Side-chain replacements in a minibinder against ribosomal protein bL25

The starting design was an 89-residue helical minibinder that laid its second helix across large ribosomal subunit protein bL25 from Rickettsia peacockii. All structures and binding outcomes here were predicted by computation, and none was measured in an experiment.

Target sequence: MSEILELEAESRTEFGTGAARALRRAGRVPAIIYGAGKTPVSISLEEKEITKYYRKPAFISQLINLTIDKKKYKVLPKAVELHPVTDIVRHVDFVFLEEKTQKMEVPVVYEGKERALGVKRGGYFNIVKRRVTLLCDVNNIPRNVTIDVTNMPMATSLKSSKIELPKGCSFVTKKEFVLATIIGRRGAKTEAEGEQQAAEAGK

Starting binder sequence: MTLEELARRLAEEVVERLERDVRDTELTVESFDAALYRFGFIAMISFAEWAEDRGISDREVDEVLRRVMRSGFFRRLMRRIRRLRRELQ

This is the structural model for those sequences.
Amino acid sequence: MSEILELEAESRTEFGTGAARALRRAGRVPAIIYGAGKTPVSISLEEKEITKYYRKPAFISQLINLTIDKKKYKVLPKAVELHPVTDIVRHVDFVFLEEKTQKMEVPVVYEGKERALGVKRGGYFNIVKRRVTLLCDVNNIPRNVTIDVTNMPMATSLKSSKIELPKGCSFVTKKEFVLATIIGRRGAKTEAEGEQQAAEAGK
Amino acid sequence: MTLEELARRLAEEVVERLERDVRDTELTVESFDAALYRFGFIAMISFAEWAEDRGISDREVDEVLRRVMRSGFFRRLMRRIRRLRRELQ
Repeated sequence: MSEILELEAESRTEFGTGAARALRRAGRVPAIIYGAGKTPVSISLEEKEITKYYRKPAFISQLINLTIDKKKYKVLPKAVELHPVTDIVRHVDFVFLEEKTQKMEVPVVYEGKERALGVKRGGYFNIVKRRVTLLCDVNNIPRNVTIDVTNMPMATSLKSSKIELPKGCSFVTKKEFVLATIIGRRGAKTEAEGEQQAAEAGK
Repeated sequence: MTLEELARRLAEEVVERLERDVRDTELTVESFDAALYRFGFIAMISFAEWAEDRGISDREVDEVLRRVMRSGFFRRLMRRIRRLRRELQ
């Protein structure tokens, strides 16, 4: 569905302080690819390049074509370790793309929040889920789930059962959960209670 | 703080992070091994960086690391890691 990010990588076999010093001096970041029943592959990435792409929206759902020794592998990001102060990427986990379906985290984009009926009347748009876990057809990997919330009235909840997902995708959880709410002005003090109840319902 | 004390602290932090992940997330053996690799490599990077910032030679860094890795402390730490991994199986 979306554009595939092309990313260069170098294979690695060494672990330890020597490898760590070499990577740091070269401005490179360690990474590993695993999953799909395949043998894990240790690689390195250029620090500035991976940090640049990490900062772009929806990196967690970005389908990536990694080039390692002139061979290409389709992967998804799985975990990113950041430097705690600078937010520069320090390590990345990738997973190999599965053959048919892929379980993955997908960001949710709420369109029309500021124009929503409940918000125009002074309500507050409260996001409960910024990401959802989907089971997706590997030929239709979404970058995000976009939901138009323009018609949401005050004092309502947007539930997972009412969402139209991209083609080839389904929610992994079978239980209904709340994605977002609009809270009235007099309900501001109960916002925390509503968020707690919604989180528990999503379990 | 000495270099040896830092090495021990960083190694302990790896185990502490693994313990938190096992407690707080649904890990498989595969994802546990990936997390161990990730945390271990970050610890090695942090150790090398700390030493370089203080002008400590690569030879001294390697010597300290070898000493820590041969110690009873490290053997106990590795046993803790193997125990955590077995609990996932």

Along helix 2, binder Tyr37, Phe41 and Ile45 covered a largely nonpolar patch that included target Phe15, Ala20, Pro30 and Ile32. Binder Glu30 and Ala34 rested against target Tyr34, while binder Arg38 paired with target Asp93. Farther along, acidic side chains on helices 2 and 3 faced target Arg21, Arg24 and Arg25. This design was the first baseline, and each variant was built from and compared with the best design so far.

Variant 1. The replacement p.Met44Leu, in helix 2, ranked slightly higher and became the baseline. Leucine kept methionine's packing against target Phe15 and Gly16, while target Thr17 lost touch with binder positions 44, 47 and 65. These contacts did not explain the small gain.

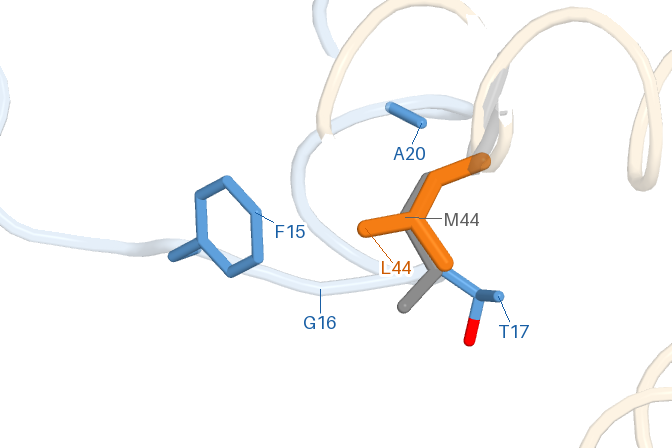
The p.Met44Leu site with target Phe15, Gly16, Thr17 and Ala20, showing the old side chain in gray, the new one in orange and target residues in blue. These views use one predicted model apiece and draw its polar contacts as dashes; some don't hold up in repeat predictions, and the text doesn't count them.

Variant 2. With p.Glu30Ile, the design ranked lower. Glutamate had packed against target Tyr34 and hydrogen-bonded to the backbone of target Gly35. Isoleucine only grazed Tyr34, and its hydrocarbon side chain could not make that bond.

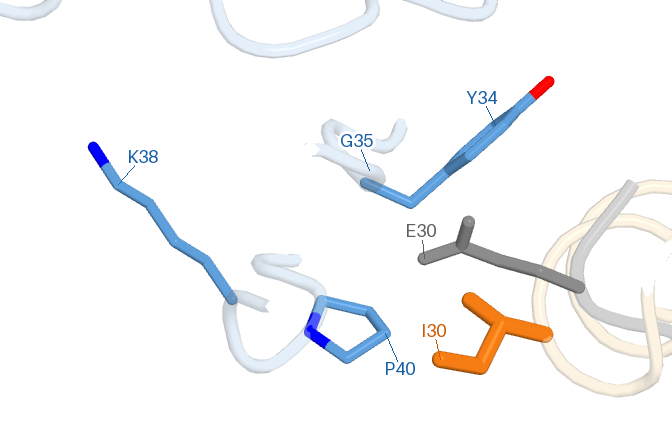
The p.Glu30Ile site with target Tyr34, Gly35, Lys38 and Pro40.

Variant 3. The pair p.Ala48Tyr/p.Glu49Gln was far inferior by the score, and the binder could not be placed reliably. In the baseline, binder Ala48 had skimmed target Arg21 and Arg24, and binder Glu49 had formed salt bridges with target Arg24 and Arg90. Added bulk, lost charge or both may have been responsible.

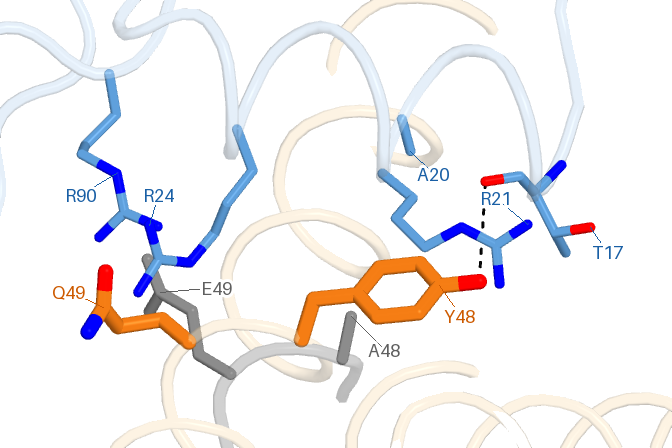
A view of p.Ala48Tyr/p.Glu49Gln with target Arg21, Arg24 and Arg90.

Variant 4. In helix 3, p.Asp58Tyr ranked far lower. Aspartate had made salt bridges with target Arg21 and Arg25. Tyrosine touched both and hydrogen-bonded to Arg25, but neutral contact was apparently a poor substitute for charge pairing.

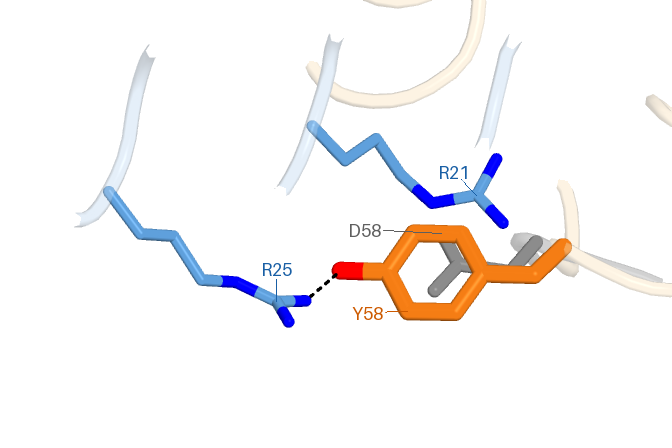
The p.Asp58Tyr site with target Arg21 and Arg25.

Variant 5. Combining p.Ala34Leu/p.Phe41Gly gave a design that ranked far lower. Leucine still met target Tyr34, but glycine gave up the ring's broad packing, including that against target Phe15, Leu23 and Pro30, and the binder shifted. Emptying this patch was the likely cause, although neither replacement was tested alone.

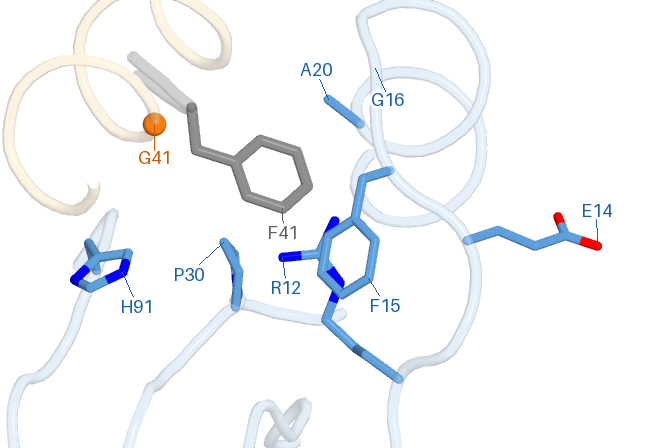
The p.Phe41Gly site with target Arg12, Phe15, Ala20 and Pro30.

Variant 6. The set p.Glu30Thr/p.Ser31Glu/p.Leu44Asp/p.Asp58Glu ranked far lower and yielded no dependable binding arrangement. It put a charge where binder Leu44 had lain against target Phe15 and Gly16, and lengthened the acid that had paired with target Arg21 and Arg25. Any of its changes could have contributed.

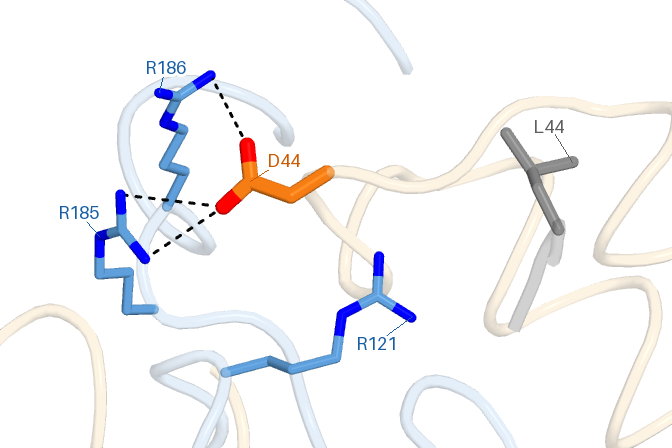
A view of p.Leu44Asp with target Arg121, Arg185 and Arg186, the old binder overlaid on the new pose.

Variant 7. By the score, p.Arg38Leu/p.Glu49Asp/p.Glu52Arg/p.Asp58Thr was far inferior. The binder's placement became uncertain. Every replaced residue had formed a salt bridge, and position 52 now carried the same charge as its former partner, target Arg24, so disrupted charge matching was a plausible explanation.

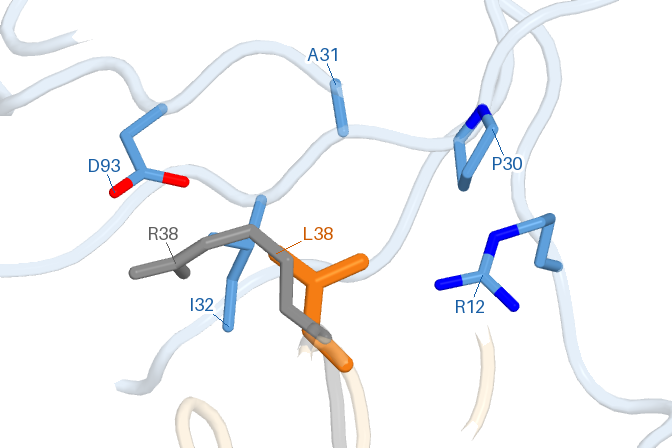
A view of p.Arg38Leu with target Arg12, Pro30, Ile32 and Asp93, the old binder overlaid on the new pose.

Variant 8. The combination p.Ser46Ala/p.Ala48Phe/p.Glu49Asp/p.Asp58Glu ranked far lower, with no trustworthy model of the complex. Binder positions 49 and 58 kept their charge but changed their reach, which may have spoiled pairing with the target's arginines. The ring at position 48 might also have crowded that area.

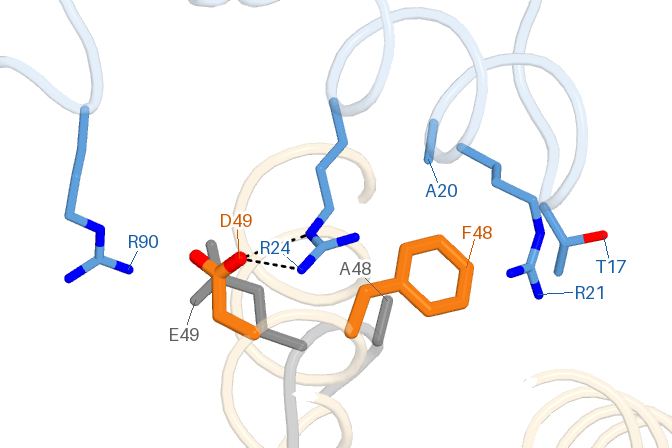
A view of p.Ala48Phe/p.Glu49Asp with target Arg21, Arg24 and Arg90.

Variant 9. On its own, p.Glu30Val ranked about level with the baseline and was not kept. Valine lost the hydrogen bond to target Gly35 but, unlike isoleucine, stayed against target Tyr34. This suggested that the packing mattered more than the bond.

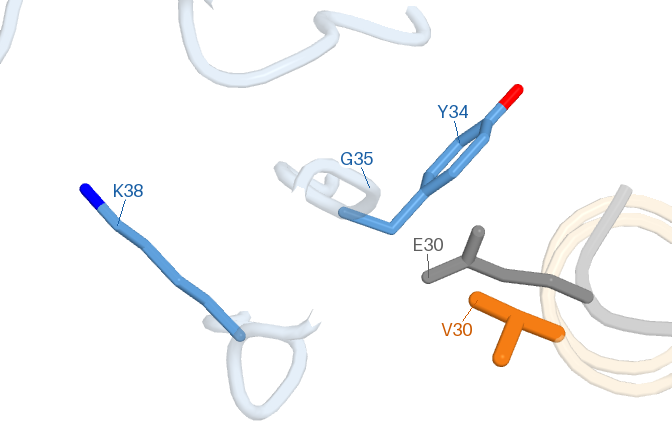
The p.Glu30Val site with target Tyr34, Gly35 and Lys38.

Variant 10. At the same position, p.Glu30Trp ranked far lower. The large ring settled against target Pro40, giving up glutamate's contacts with target Tyr34 and Gly35. That again pointed to the value of staying on Tyr34.

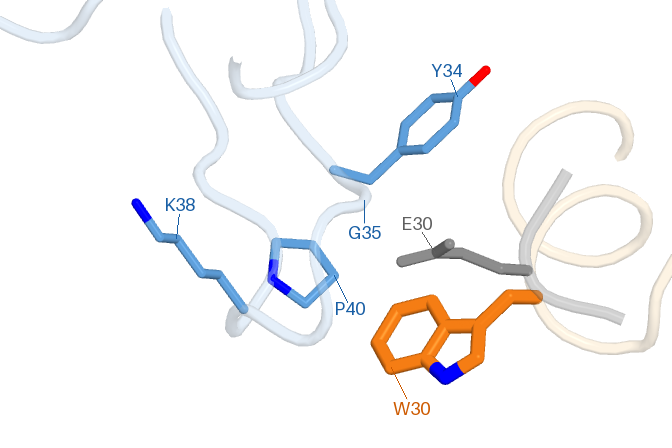
The p.Glu30Trp site with target Tyr34, Gly35, Lys38 and Pro40.

Variant 11. The set p.Arg17His/p.Glu30Tyr/p.Ile42Glu/p.Ser46Trp was inferior by the score. Binder Glu42 paired with target Arg24 and Arg90, and binder Tyr30 hydrogen-bonded to target Asp93, while the histidine and tryptophan found no lasting partners. The binder moved and its Tyr37 left target Arg12 and Phe15, perhaps costing more than the new bonds returned.

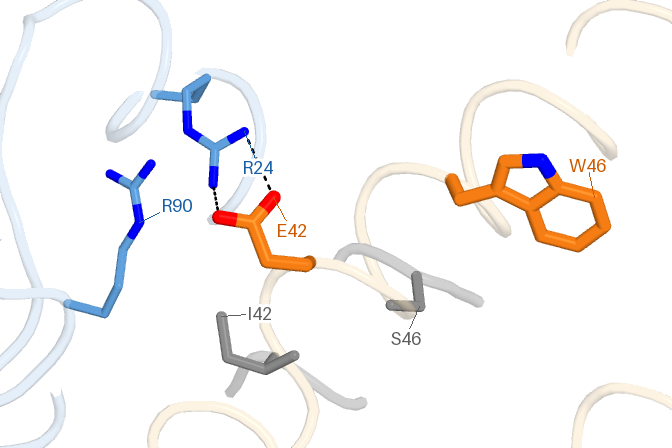
A view of p.Ile42Glu/p.Ser46Trp with target Arg24 and Arg90, the old binder overlaid on the new pose.

Variant 12. With p.Ile42Asn/p.Asp58Gln, the design ranked far lower, and its position on the target was unresolved. Neutral amides replaced both a hydrophobic side chain that had met target Glu81, Arg90 and His91 and the acid facing target Arg21 and Arg25. The result fit a need for charge at binder position 58 without isolating it.

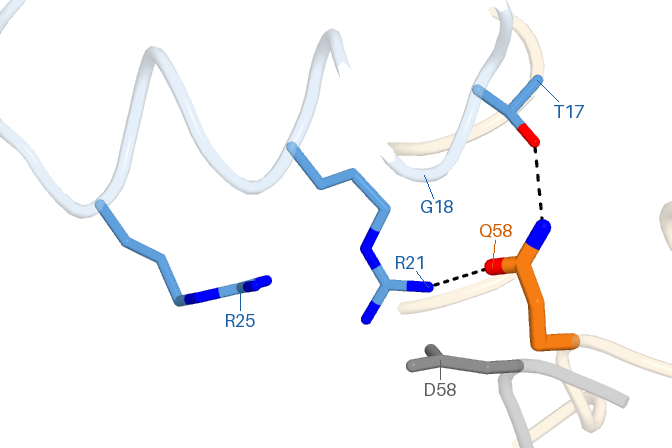
The p.Asp58Gln site with target Thr17, Gly18, Arg21 and Arg25.

Variant 13. The replacement p.Ala34Lys was far inferior by the score, and no reliable complex emerged. Alanine had sat against target Tyr34, where a long, charged side chain was probably hard to accommodate.

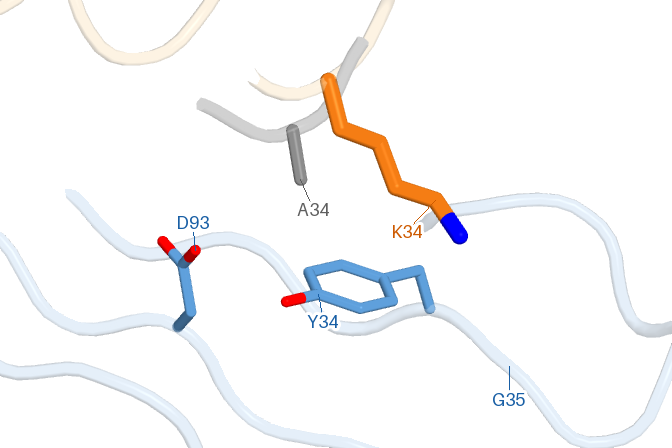
The p.Ala34Lys site with target Tyr34, Gly35 and Asp93.

Variant 14. Together, p.Ser31Glu/p.Ala48Val ranked higher and were carried into the baseline. Both old residues had only brushed the target. Binder Glu31 now formed a salt bridge with target Lys78, and the compact Val48 packed against target Thr17 and Arg21. Either or both could have supplied the gain.

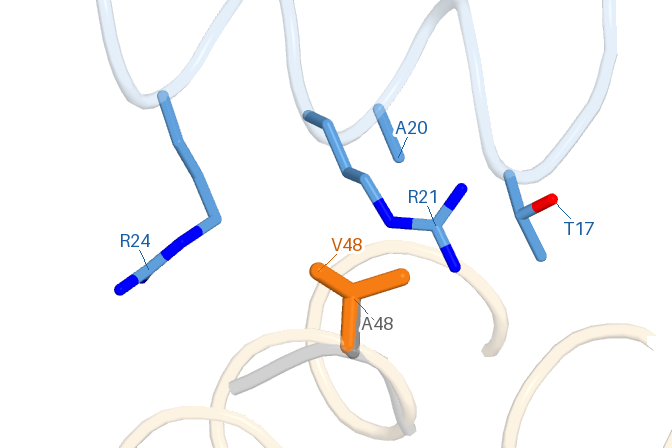
The p.Ala48Val site with target Thr17, Ala20, Arg21 and Arg24.

Variant 15. In helix 3, p.Val61Gln left the ranking essentially unchanged, and the baseline stood. Glutamine turned a marginal contact with target Arg21 into a hydrogen bond. The backbone bond between binder Asp58 and that arginine disappeared, possibly offsetting it.

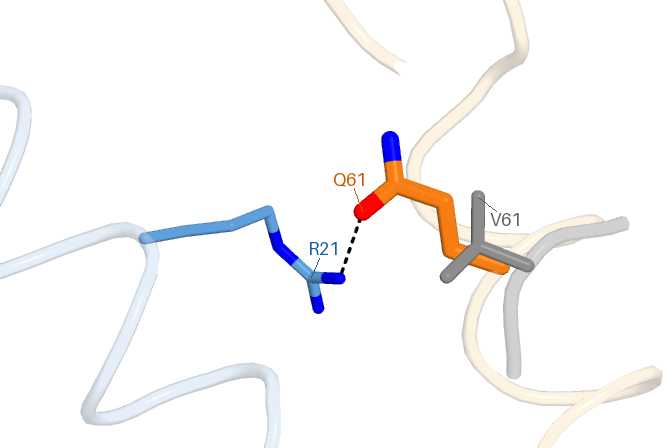
The p.Val61Gln site with target Arg21.

Variant 16. The pair p.Arg17Ile/p.Ile45Tyr was comparable by the score and was not adopted. Helix 1 lost its salt bridge to target Glu81, but binder Arg38 took up that partner, perhaps compensating. Tyrosine leaned on target Arg24, whereas the isoleucine it replaced had met target Ala20 and Pro30.

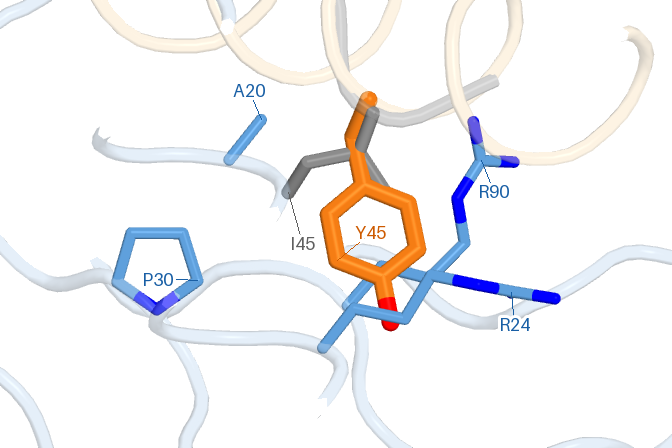
The p.Ile45Tyr site with target Ala20, Arg24, Pro30 and Arg90.

Variant 17. The combination p.Glu31Trp/p.Tyr37Gln/p.Val48Gln/p.Leu65Ser ranked lower. The salt bridge to target Lys78 vanished, as did binder Tyr37's hydrogen bond to target Arg12 and its packing against target Phe15, Ile32 and His91. New hydrogen bonds from binder Gln48 to target Thr17 and Arg24 seemingly did not cover the losses.

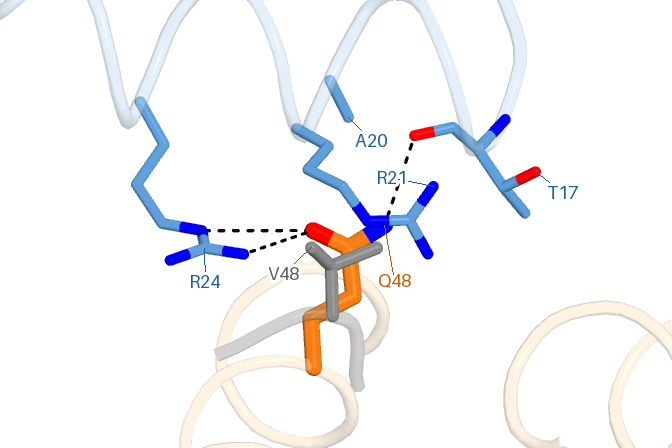
The p.Val48Gln site with target Thr17, Ala20, Arg21 and Arg24.

Variant 18. By the score, p.Val48Asp/p.Val61Trp was inferior. Binder Asp48 gained salt bridges with target Arg24 and Arg25, and the tryptophan covered target Thr17 and Arg21. However, binder Glu49 lost its own bridge to Arg24, so the neighboring acids may have competed.

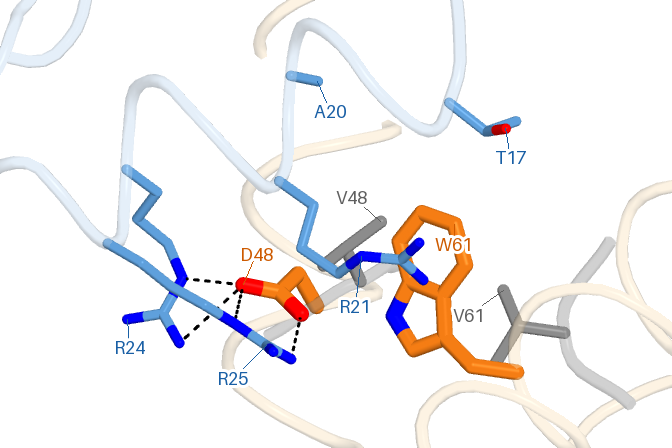
A view of p.Val48Asp/p.Val61Trp with target Thr17, Arg21, Arg24 and Arg25.

Variant 19. The set p.Phe41Met/p.Ile42Val/p.Ile45Leu/p.Ser46Thr ranked higher and became the baseline. Methionine met target Pro30 and His91, a narrower footprint than phenylalanine's. Valine stayed against target Glu81, leucine retained target Ala20 and Pro30, and threonine hydrogen-bonded to target Arg90, which serine had scarcely reached. Binder Arg38 also gained a salt bridge with target Glu81. The middle of helix 2 may have fitted better as a whole, but no single replacement could be credited.

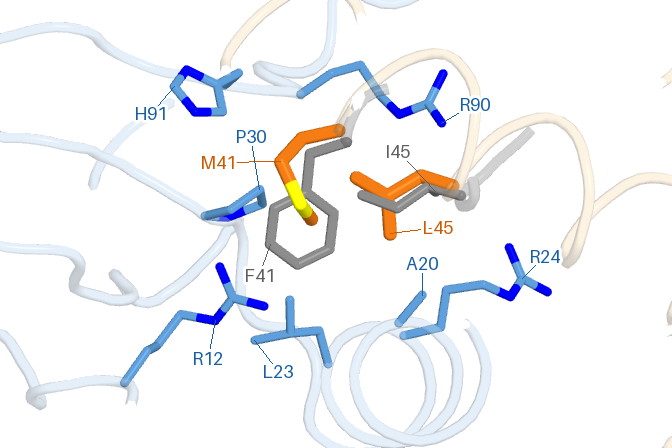
A view of p.Phe41Met/p.Ile45Leu with target Ala20, Leu23, Pro30 and His91.

Variant 19 was the best design overall, carrying p.Ser31Glu/p.Phe41Met/p.Ile42Val/p.Met44Leu/p.Ile45Leu/p.Ser46Thr/p.Ala48Val. It ranked far higher than the start, and its interface was predicted with confidence.

Final binder sequence: MTLEELARRLAEEVVERLERDVRDTELTVEEFDAALYRFGMVALLTFVEWAEDRGISDREVDEVLRRVMRSGFFRRLMRRIRRLRRELQ

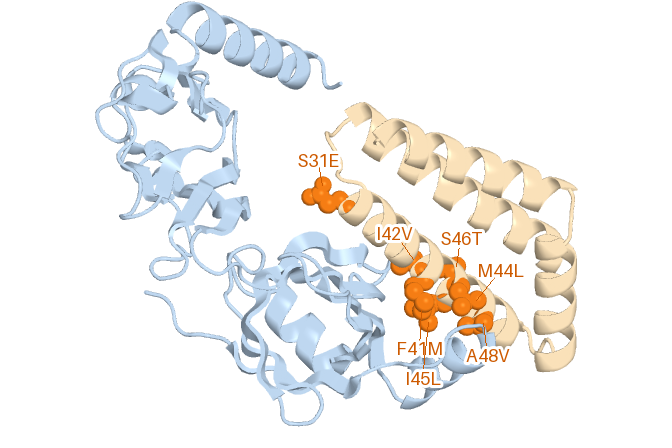
The whole final complex, with the target in pale blue, the binder in pale orange and side chains that differ from the start as orange spheres.

The predictions favored a binder whose second helix carried the interface, with tyrosine at position 37 and medium-sized nonpolar side chains at 41, 42, 44, 45 and 48. Beside target Tyr34, they preferred alanine at binder position 34 and a residue at 30 that stayed against the ring, as glutamate and valine did.

Around that core, they favored complementary polar partners: binder Glu31 for target Lys78, binder Arg38 for target Glu81 and Asp93, binder Thr46 for target Arg90, binder Glu49 and Glu52 for target Arg24, and binder Asp58 and Asp62 for target Arg21. Several of these were never varied alone, and Asp62 was never varied at all.

The clearest predicted liabilities in the binder were isoleucine or tryptophan at 30, lysine at 34 and tyrosine in place of Asp58. Combined replacements also argued, less directly, against glycine at 41, polar residues at 42 or 44, aromatic rings at 48 and loss of the Tyr37 ring. New salt bridges and hydrogen bonds did not reliably raise the ranking when existing contacts were lost along the way.